A tryptophan, presented on a loop beside a helix that carries a phenylalanine, is the landmark of this site on lachrymatory factor synthase. The binder is a 78-residue minibinder whose second helix lies across the site, with its first helix at one edge.

Target sequence: MAIEPHMKWEGKVCAKLTGHSADQVWPLLEDFFSLHKWIPTLDTCRQVEGVLGQPGCIRYCAGNVLPSDGSGETMINWATEKLLAIDPVKRCFSYEIVENNIGFNSYVATMKVLKDEEEEGCKIEWLFVVDPVEGWKLEDLVSFYNSSLQVMAKRMEEALQATEQT

Starting binder: MDIDLSDFEDLEELREYLKNEARKKFMKKKKRVLRVRNKKGNDGKFSSSMRLFYIQYQVYQYKIEEIVKEIKKKREKQ

Computed backbone of the complex, before any changes:
């Protein structure tokens, strides 16, 4: 069985947020320049072009890691991401990576906040399409996205809970 | 080897256990990623595969903290 060298990788990960509606969660994701509040590996997420909420706006996302042995230099990881489309009624948006130093090529992703029809709550879906990442397996990338989304969901739940108690 | 995380009485011992298990899991992946280490990234220092490896490892460290926090909350309800 032959493997096509130009085959795209696709993945979809989901996280549930119990006790919080899609209307409560969507504004947290809709704020395109606040991603660092939810993704713990990011130190910075800032506007570099365009206007918040309008397709064509670009965010610069960056984070620092010190490799675990402590003897190396800080590893700075960054990406610029362009908003391609947004629909506040359907609570979804798509974006692409314009430039990065982390090895993503031809990357497009969609995030959605969906009502949970069976219980009080919602879920976030994160779908990506990207060229194969050198040195990785698709399962590794899906696992990375799943772990990231689970942490994001917990941080969002905590932020919403803190607001309600004020 | 399935260990029940609730069997740890000391939360710091639980955290260190989870960190050690993560280190073992990611050691195998690190070796695979290092086979491409001489393909430098955009800044000439780290390959893209190494960057992704360390980012994933960092995210997993945050996931460990969420696990410890959840077990702590369950014990405080008893």
């Amino acid at each position: 069985m032959a493997i096509e060298p130009h085959m795209k990788w696709e993945g979809k990960v989901c996280a549930k947020l119990t006790g919080h509606s899609a209307d409560q969660v969507w504004p947290l994701l809709e704020d395109f320049f606040s991603l660092h509040k939810w993704i713990p590996t990011l130190d910075t997420c800032r506007q570099v072009e365009g206007v918040l909420g309008q397709p064509g706006c670009i965010r610069y996302c960056a984070g620092n890691v010190l490799p675990s042995d402590g003897s190396g230099e800080t590893m700075i990881n960054w990406a610029t991401e362009k908003l391609l489309a947004i629909d506040p009624v359907k609570r979804c948006f798509s974006y692409e990576i314009v430039e990065n130093n982390i090895g993503f090529n031809s990357y497009v992703a969609t995030m959605k906040v969906l009502k949970d029809e069976e219980e009080e709550g919602c879920k976030i879906e994160w779908l990506f399409v990207v060229d194969p990442v050198e040195g990785w397996k698709l399962e590794d990338l899906v696992s990375f996205y799943n772990s990231s989304l689970q942490v994001m969901a917990k941080r969002m739940e905590e932020a919403l809970q803190a607001t309600e108690q004020t | 080897m399935d260990i029940d995380l609730s069997d740890f009485e000391d939360l710091e011992e639980l955290r260190e256990y989870l960190k050690n298990e993560a280190r073992k899991k990611f050691m195998k992946k690190k070796k695979r990623v290092l086979r491409v280490r001489n393909k430098k990234g955009n800044d000439g220092k780290f390959s893209s595969s190494m960057r992704l490896f360390y980012i994933q490892y960092q995210v997993y460290q945050y996931k460990i903290e969420e696990i410890v926090k959840e077990i702590k909350k369950k014990r405080e309800k008893q």

All structures and changes in binding described here are computed, not measured.

## Candidate 1

Problem: Should the binder substitution Q58S be avoided?

Solution: Not necessarily; it is predicted to be about neutral. Serine still touches target V65 but loses glutamine's contact with T41 and its hydrogen bond to the N64 backbone, so these seem dispensable. The starting design stays.

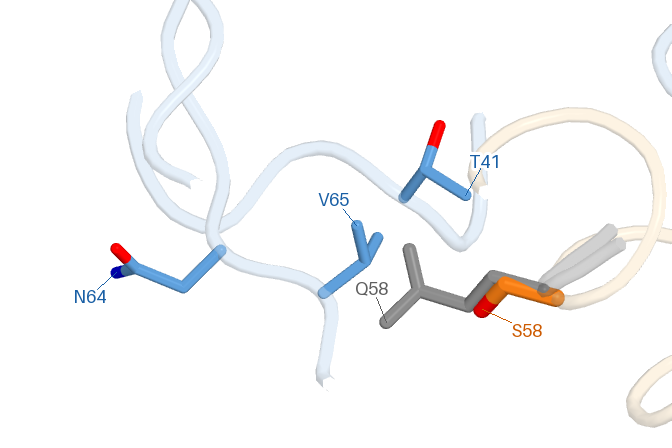
Q58S near target T41, N64 and V65, with the old side chain gray, the new one orange and target residues blue. Only one of the repeated predictions is pictured each time, with dashes for its possible hydrogen bonds; the text goes by what most predictions agree on, which may be fewer bonds.

## Candidate 2

Problem: Weaker or stronger: the binder with R32S?

Solution: Neither, by prediction. Arginine's salt bridge to target D140 and hydrogen bond to the G135 backbone both disappear. Competition from water may limit their worth. R32 is retained.

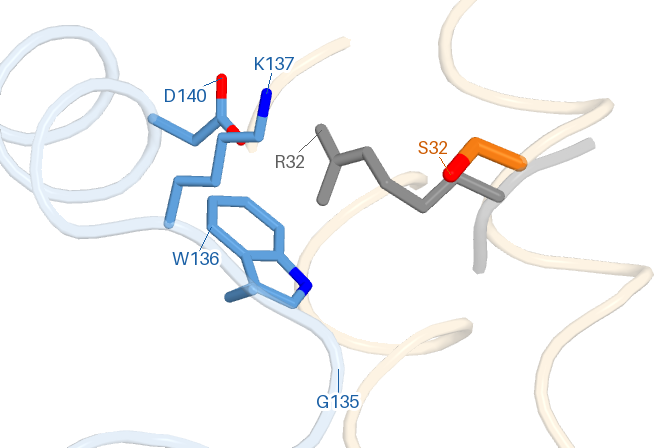
R32S near target G135, W136, K137 and D140.

## Candidate 3

Problem: Is the variant combining N42L, Q56N and Y62K likely to gain or lose affinity?

Solution: It is predicted to lose a great deal and is set aside. Originally, binder Q56 rests against target W136 and F144, binder Y62 meets target P40 and V151, and binder N42 only grazes target N101. The variant cannot be placed reliably. Lost packing is a plausible cause, but no single substitution can be blamed.

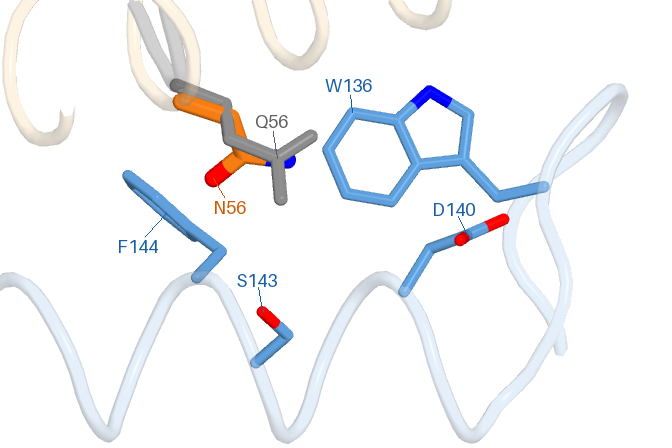
Q56N, overlaid on the earlier design's pose, near target W136, D140, S143 and F144.

## Candidate 4

Problem: How does Q56R affect the thermodynamic favourability of binding?

Solution: Predicted favourability falls sharply, so the starting design stands. Glutamine fits against target W136 and F144 and hydrogen-bonds to the D140 backbone, whereas arginine yields no dependable binding arrangement. A long, charged side chain probably fits poorly beside these rings.

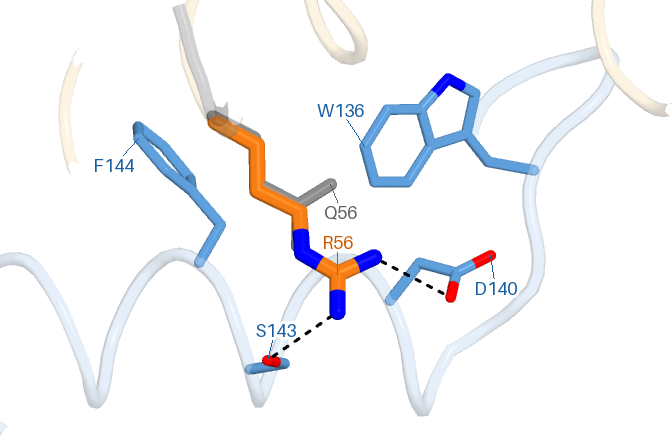
Q56R near target W136, D140, S143 and F144.

## Candidate 5

Problem: For I55M, indicate the direction of any change in binding.

Solution: No clear shift is predicted. Methionine meets the same target residues as isoleucine (T41, N77, I102 and F144), suggesting that either hydrophobic shape serves. I55 stays.

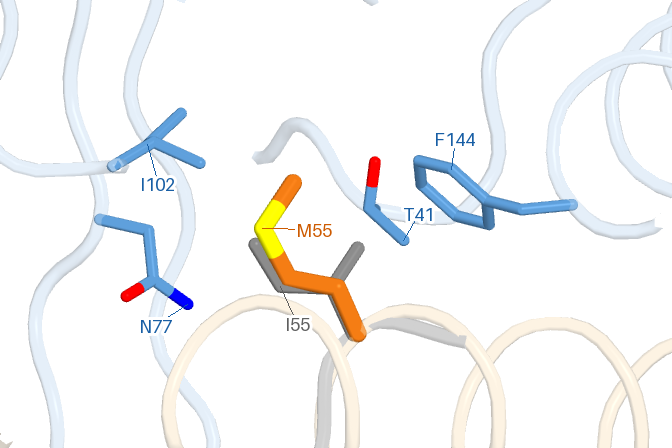
I55M among target T41, N77, I102 and F144.

## Candidate 6

Problem: True or false: the K39N variant binds less tightly than the best design so far.

Solution: False; modelled binding is roughly equal. Lysine only brushes target E134 and asparagine makes no lasting contact, so little seems at stake. The substitution is not kept.

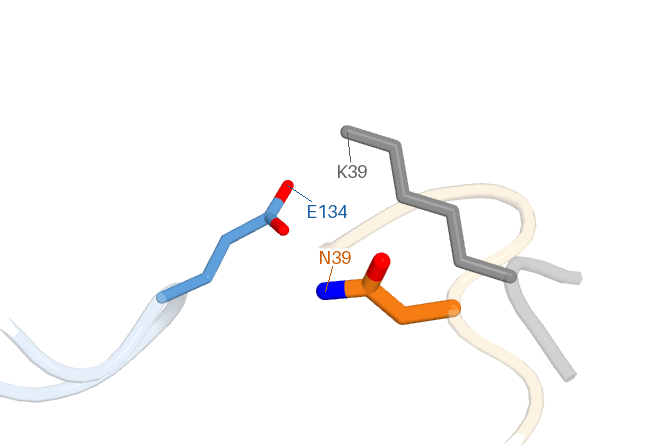
K39N near target E134.

## Candidate 7

Problem: Should Q56H be avoided?

Solution: No, it greatly boosts predicted binding and gives the best design so far. Histidine keeps the contacts with target W136 and F144, and trades the hydrogen bond to the D140 backbone for packing and a hydrogen bond with S143. Its compact, polar ring may suit the aromatic neighbours better than flexible glutamine or long, charged arginine.

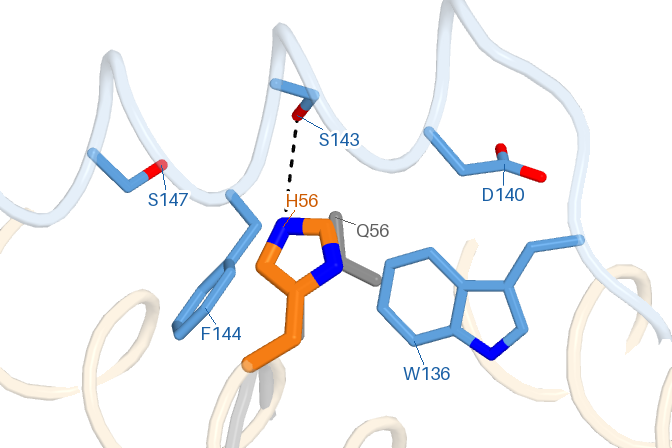
Q56H near target W136, D140, S143, F144 and S147.

## Candidate 8

Problem: Weaker or stronger: the binder with S49T, F53Y and Q58D added?

Solution: Neither is expected, and none is carried forward. Binder T49 leans on target E134 but loses serine's hydrogen bonds to that loop. Either ring at binder position 53 scarcely reaches target W136, and binder D58 loosens the contact with target T41. Small gains and losses may cancel.

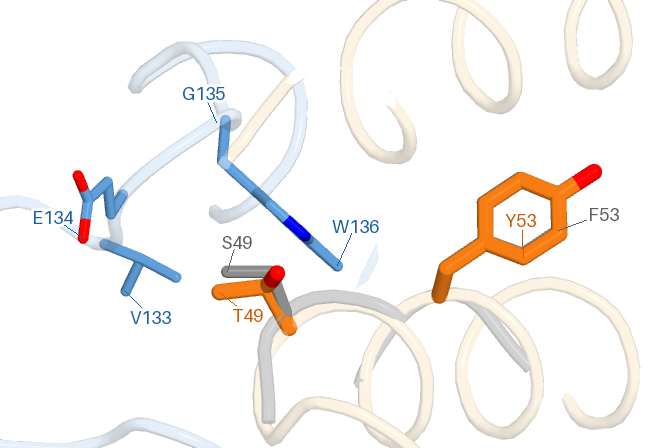
S49T and F53Y near target V133, E134, G135 and W136.

## Candidate 9

Problem: Assess whether the V59I variant is likely to gain or lose affinity.

Solution: Likely neither; predicted affinity holds. Isoleucine adds target P40 and V151 to valine's contacts with T41, F144, S147 and S148. There appears to be room for an extra methyl group but little reward, and V59 stays.

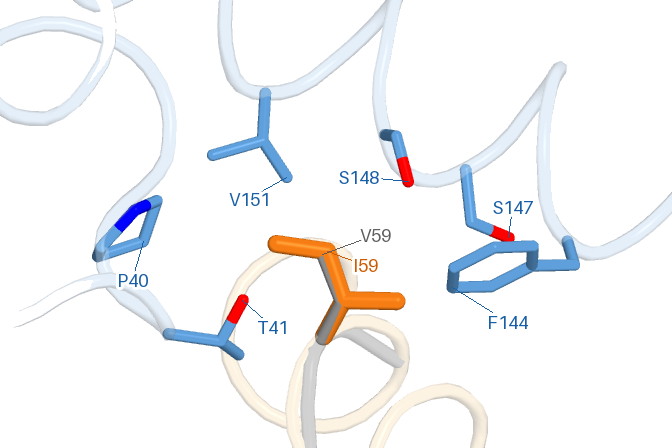
V59I among target P40, T41, F144, S147, S148 and V151.

## Candidate 10

Problem: How is the favourability of binding affected by V36T?

Solution: It is essentially unaffected in the prediction. Valine lies against target E134 and G135, while the similarly sized but more polar threonine keeps only G135. This contact seems undemanding, and V36 remains.

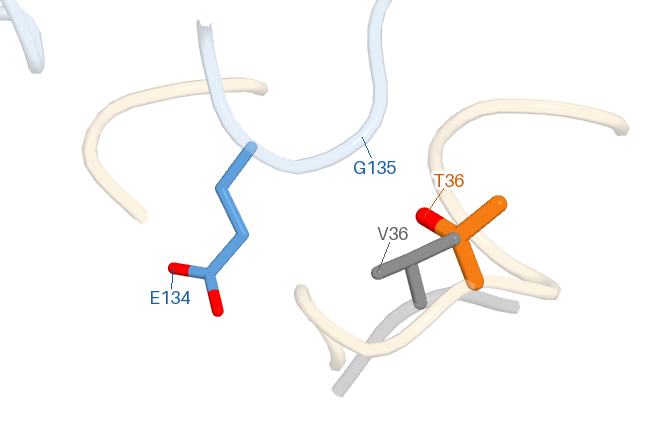
V36T near target E134 and G135.

## Candidate 11

Problem: In which direction, if any, does F46K move binding?

Solution: Computed binding stays about level. Phenylalanine in the binder's loop covers target P67 and M75, whereas lysine finds no stable partner. The contacts do not explain why this costs so little. F46 is retained.

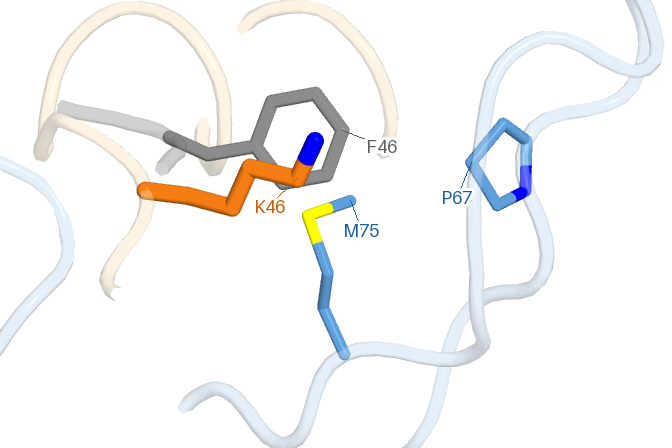
F46K near target P67 and M75.

## Candidate 12

Problem: True or false: the variant with L18M, K25Y and K29L binds less tightly than the best design so far.

Solution: False; it is predicted to bind more tightly, and all three substitutions are carried forward. Where binder K25 hardly reaches target S143, tyrosine packs against and hydrogen-bonds to target D140. Binder L29 gives up lysine's salt bridge to target D140, still touches that residue, and adds W136. Binder position 18 has no steady target contact before or after.

Better coverage around the tryptophan may explain the gain, though no substitution is isolated. Binder H56 also loses its hydrogen bond to target S143, which suggests that this bond is not essential.

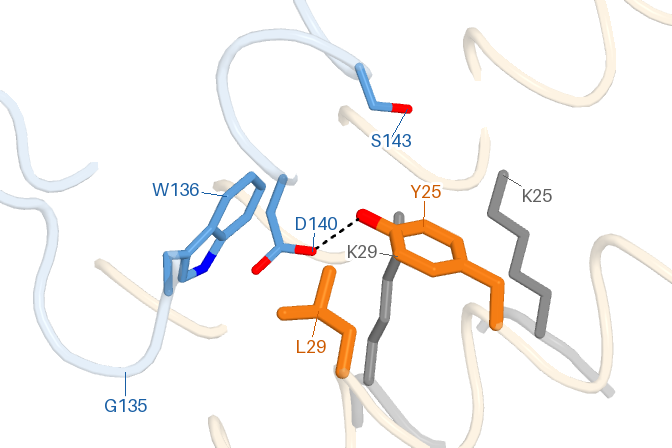
K29L and K25Y near target G135, W136, D140 and S143.

## Candidate 13

Problem: Should the combination of F46L, I55F and K73I be avoided?

Solution: Not necessarily; predicted binding is similar, though the set is not adopted. Binder F55 keeps isoleucine's partners and adds target L42, G63 and V65. Meanwhile, binder L46 loses target P67 and only skims M75, and binder position 73 still has no steady partner. The effects may offset one another or all be small.

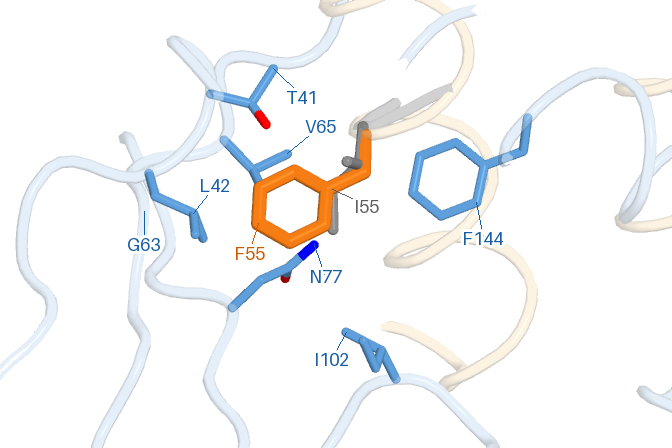
I55F among target T41, L42, G63, V65, N77, I102 and F144.

## Candidate 14

Problem: Weaker or stronger: the binder with L29Y?

Solution: Much weaker, by prediction, so L29 stays. Leucine nestles against target W136 and D140, but the tyrosine variant has no trustworthy placement. Since both lysine and leucine are accommodated here, the bulky, rigid ring probably crowds the space.

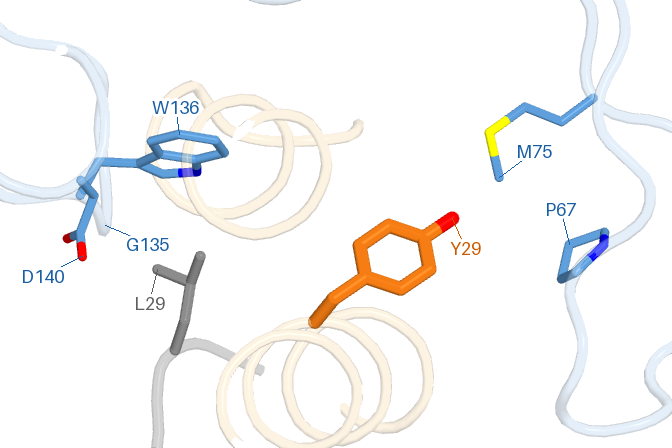
L29Y, overlaid on the earlier design's pose, with target P67, M75, G135, W136 and D140.

## Candidate 15

Problem: Assess whether F46I, R51L and K63L together are likely to raise or lower affinity.

Solution: Likely neither; modelled affinity holds, and the best design so far is unchanged. Binder L51 loses arginine's hydrogen bonds to target N77 and the I76 backbone but adds contacts with V65 and I102. Binder L63 packs against target S147 and V151 without lysine's hydrogen bond, and binder I46 keeps target M75 but not P67. Nonpolar packing may compensate for the lost bonds.

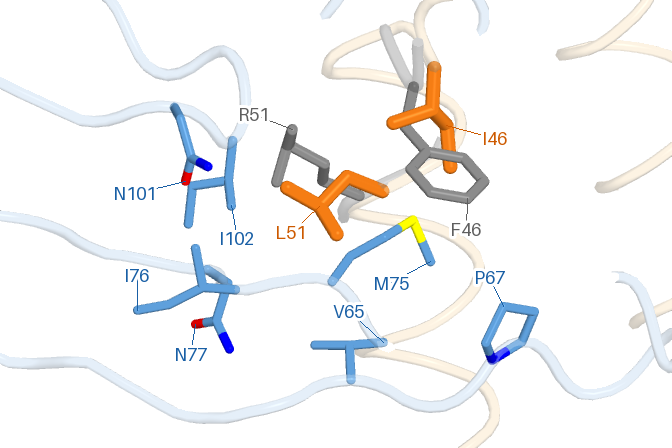
R51L and F46I near target V65, P67, M75, I76, N77, N101 and I102.

## Candidate 16

Problem: With the first helix now altered, how does V59I affect the favourability of binding?

Solution: Predicted favourability is again about the same. Isoleucine reaches target P40, T41 and V151 as well as valine's partners F144, S147 and S148. Touching more residues evidently need not help, and V59 remains.

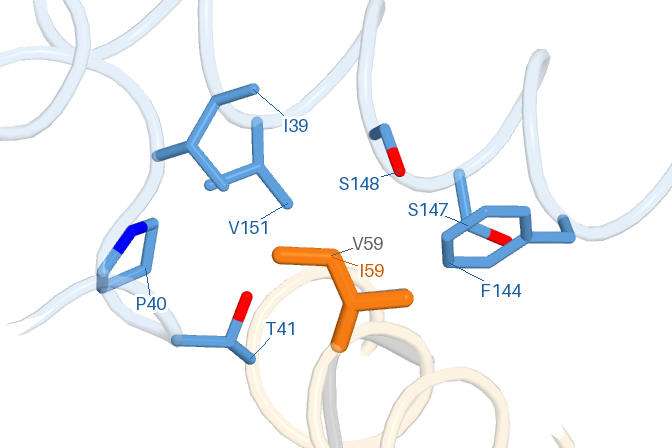
V59I among target I39, P40, T41, F144, S147, S148 and V151.

## What the target wants

The best design overall is candidate 12, which carries L18M, K25Y, K29L and Q56H. It is predicted to bind far better than the start, with a confidently modelled interface.

Final binder: MDIDLSDFEDLEELREYMKNEARKYFMKLKKRVLRVRNKKGNDGKFSSSMRLFYIHYQVYQYKIEEIVKEIKKKREKQ

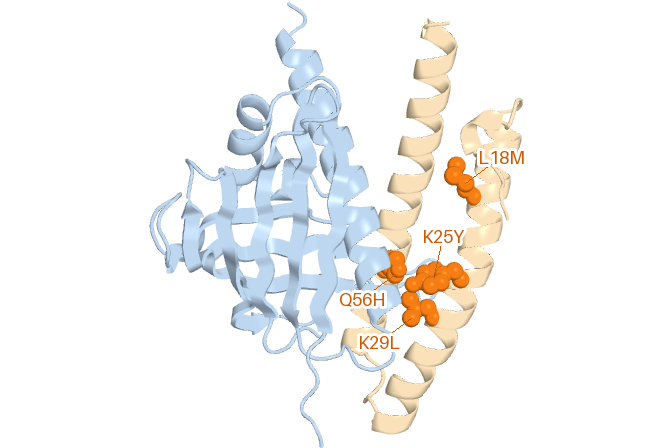
The final complex, with the target pale blue, the binder pale orange and side chains that differ from the start as orange spheres.

The predictions favor a close fit around target W136, D140 and F144. The clearest preference is for histidine at binder position 56. Tyrosine at 25 and leucine at 29 are favored as part of a set with M18. Binder L52, I55 and V59 supply hydrophobic packing around target I102 and F144, although L52 is untested and larger side chains at 55 or 59 bring no clear gain.

Binder positions 32, 36, 39, 46 and 58 tolerate the replacements tried, and position 51 accepts arginine or, alongside other changes, leucine. The predictions argue against arginine at 56, tyrosine at 29, and the combination of N42L, Q56N and Y62K. Beside the target's tryptophan, they favor side chains of moderate size that pack without crowding.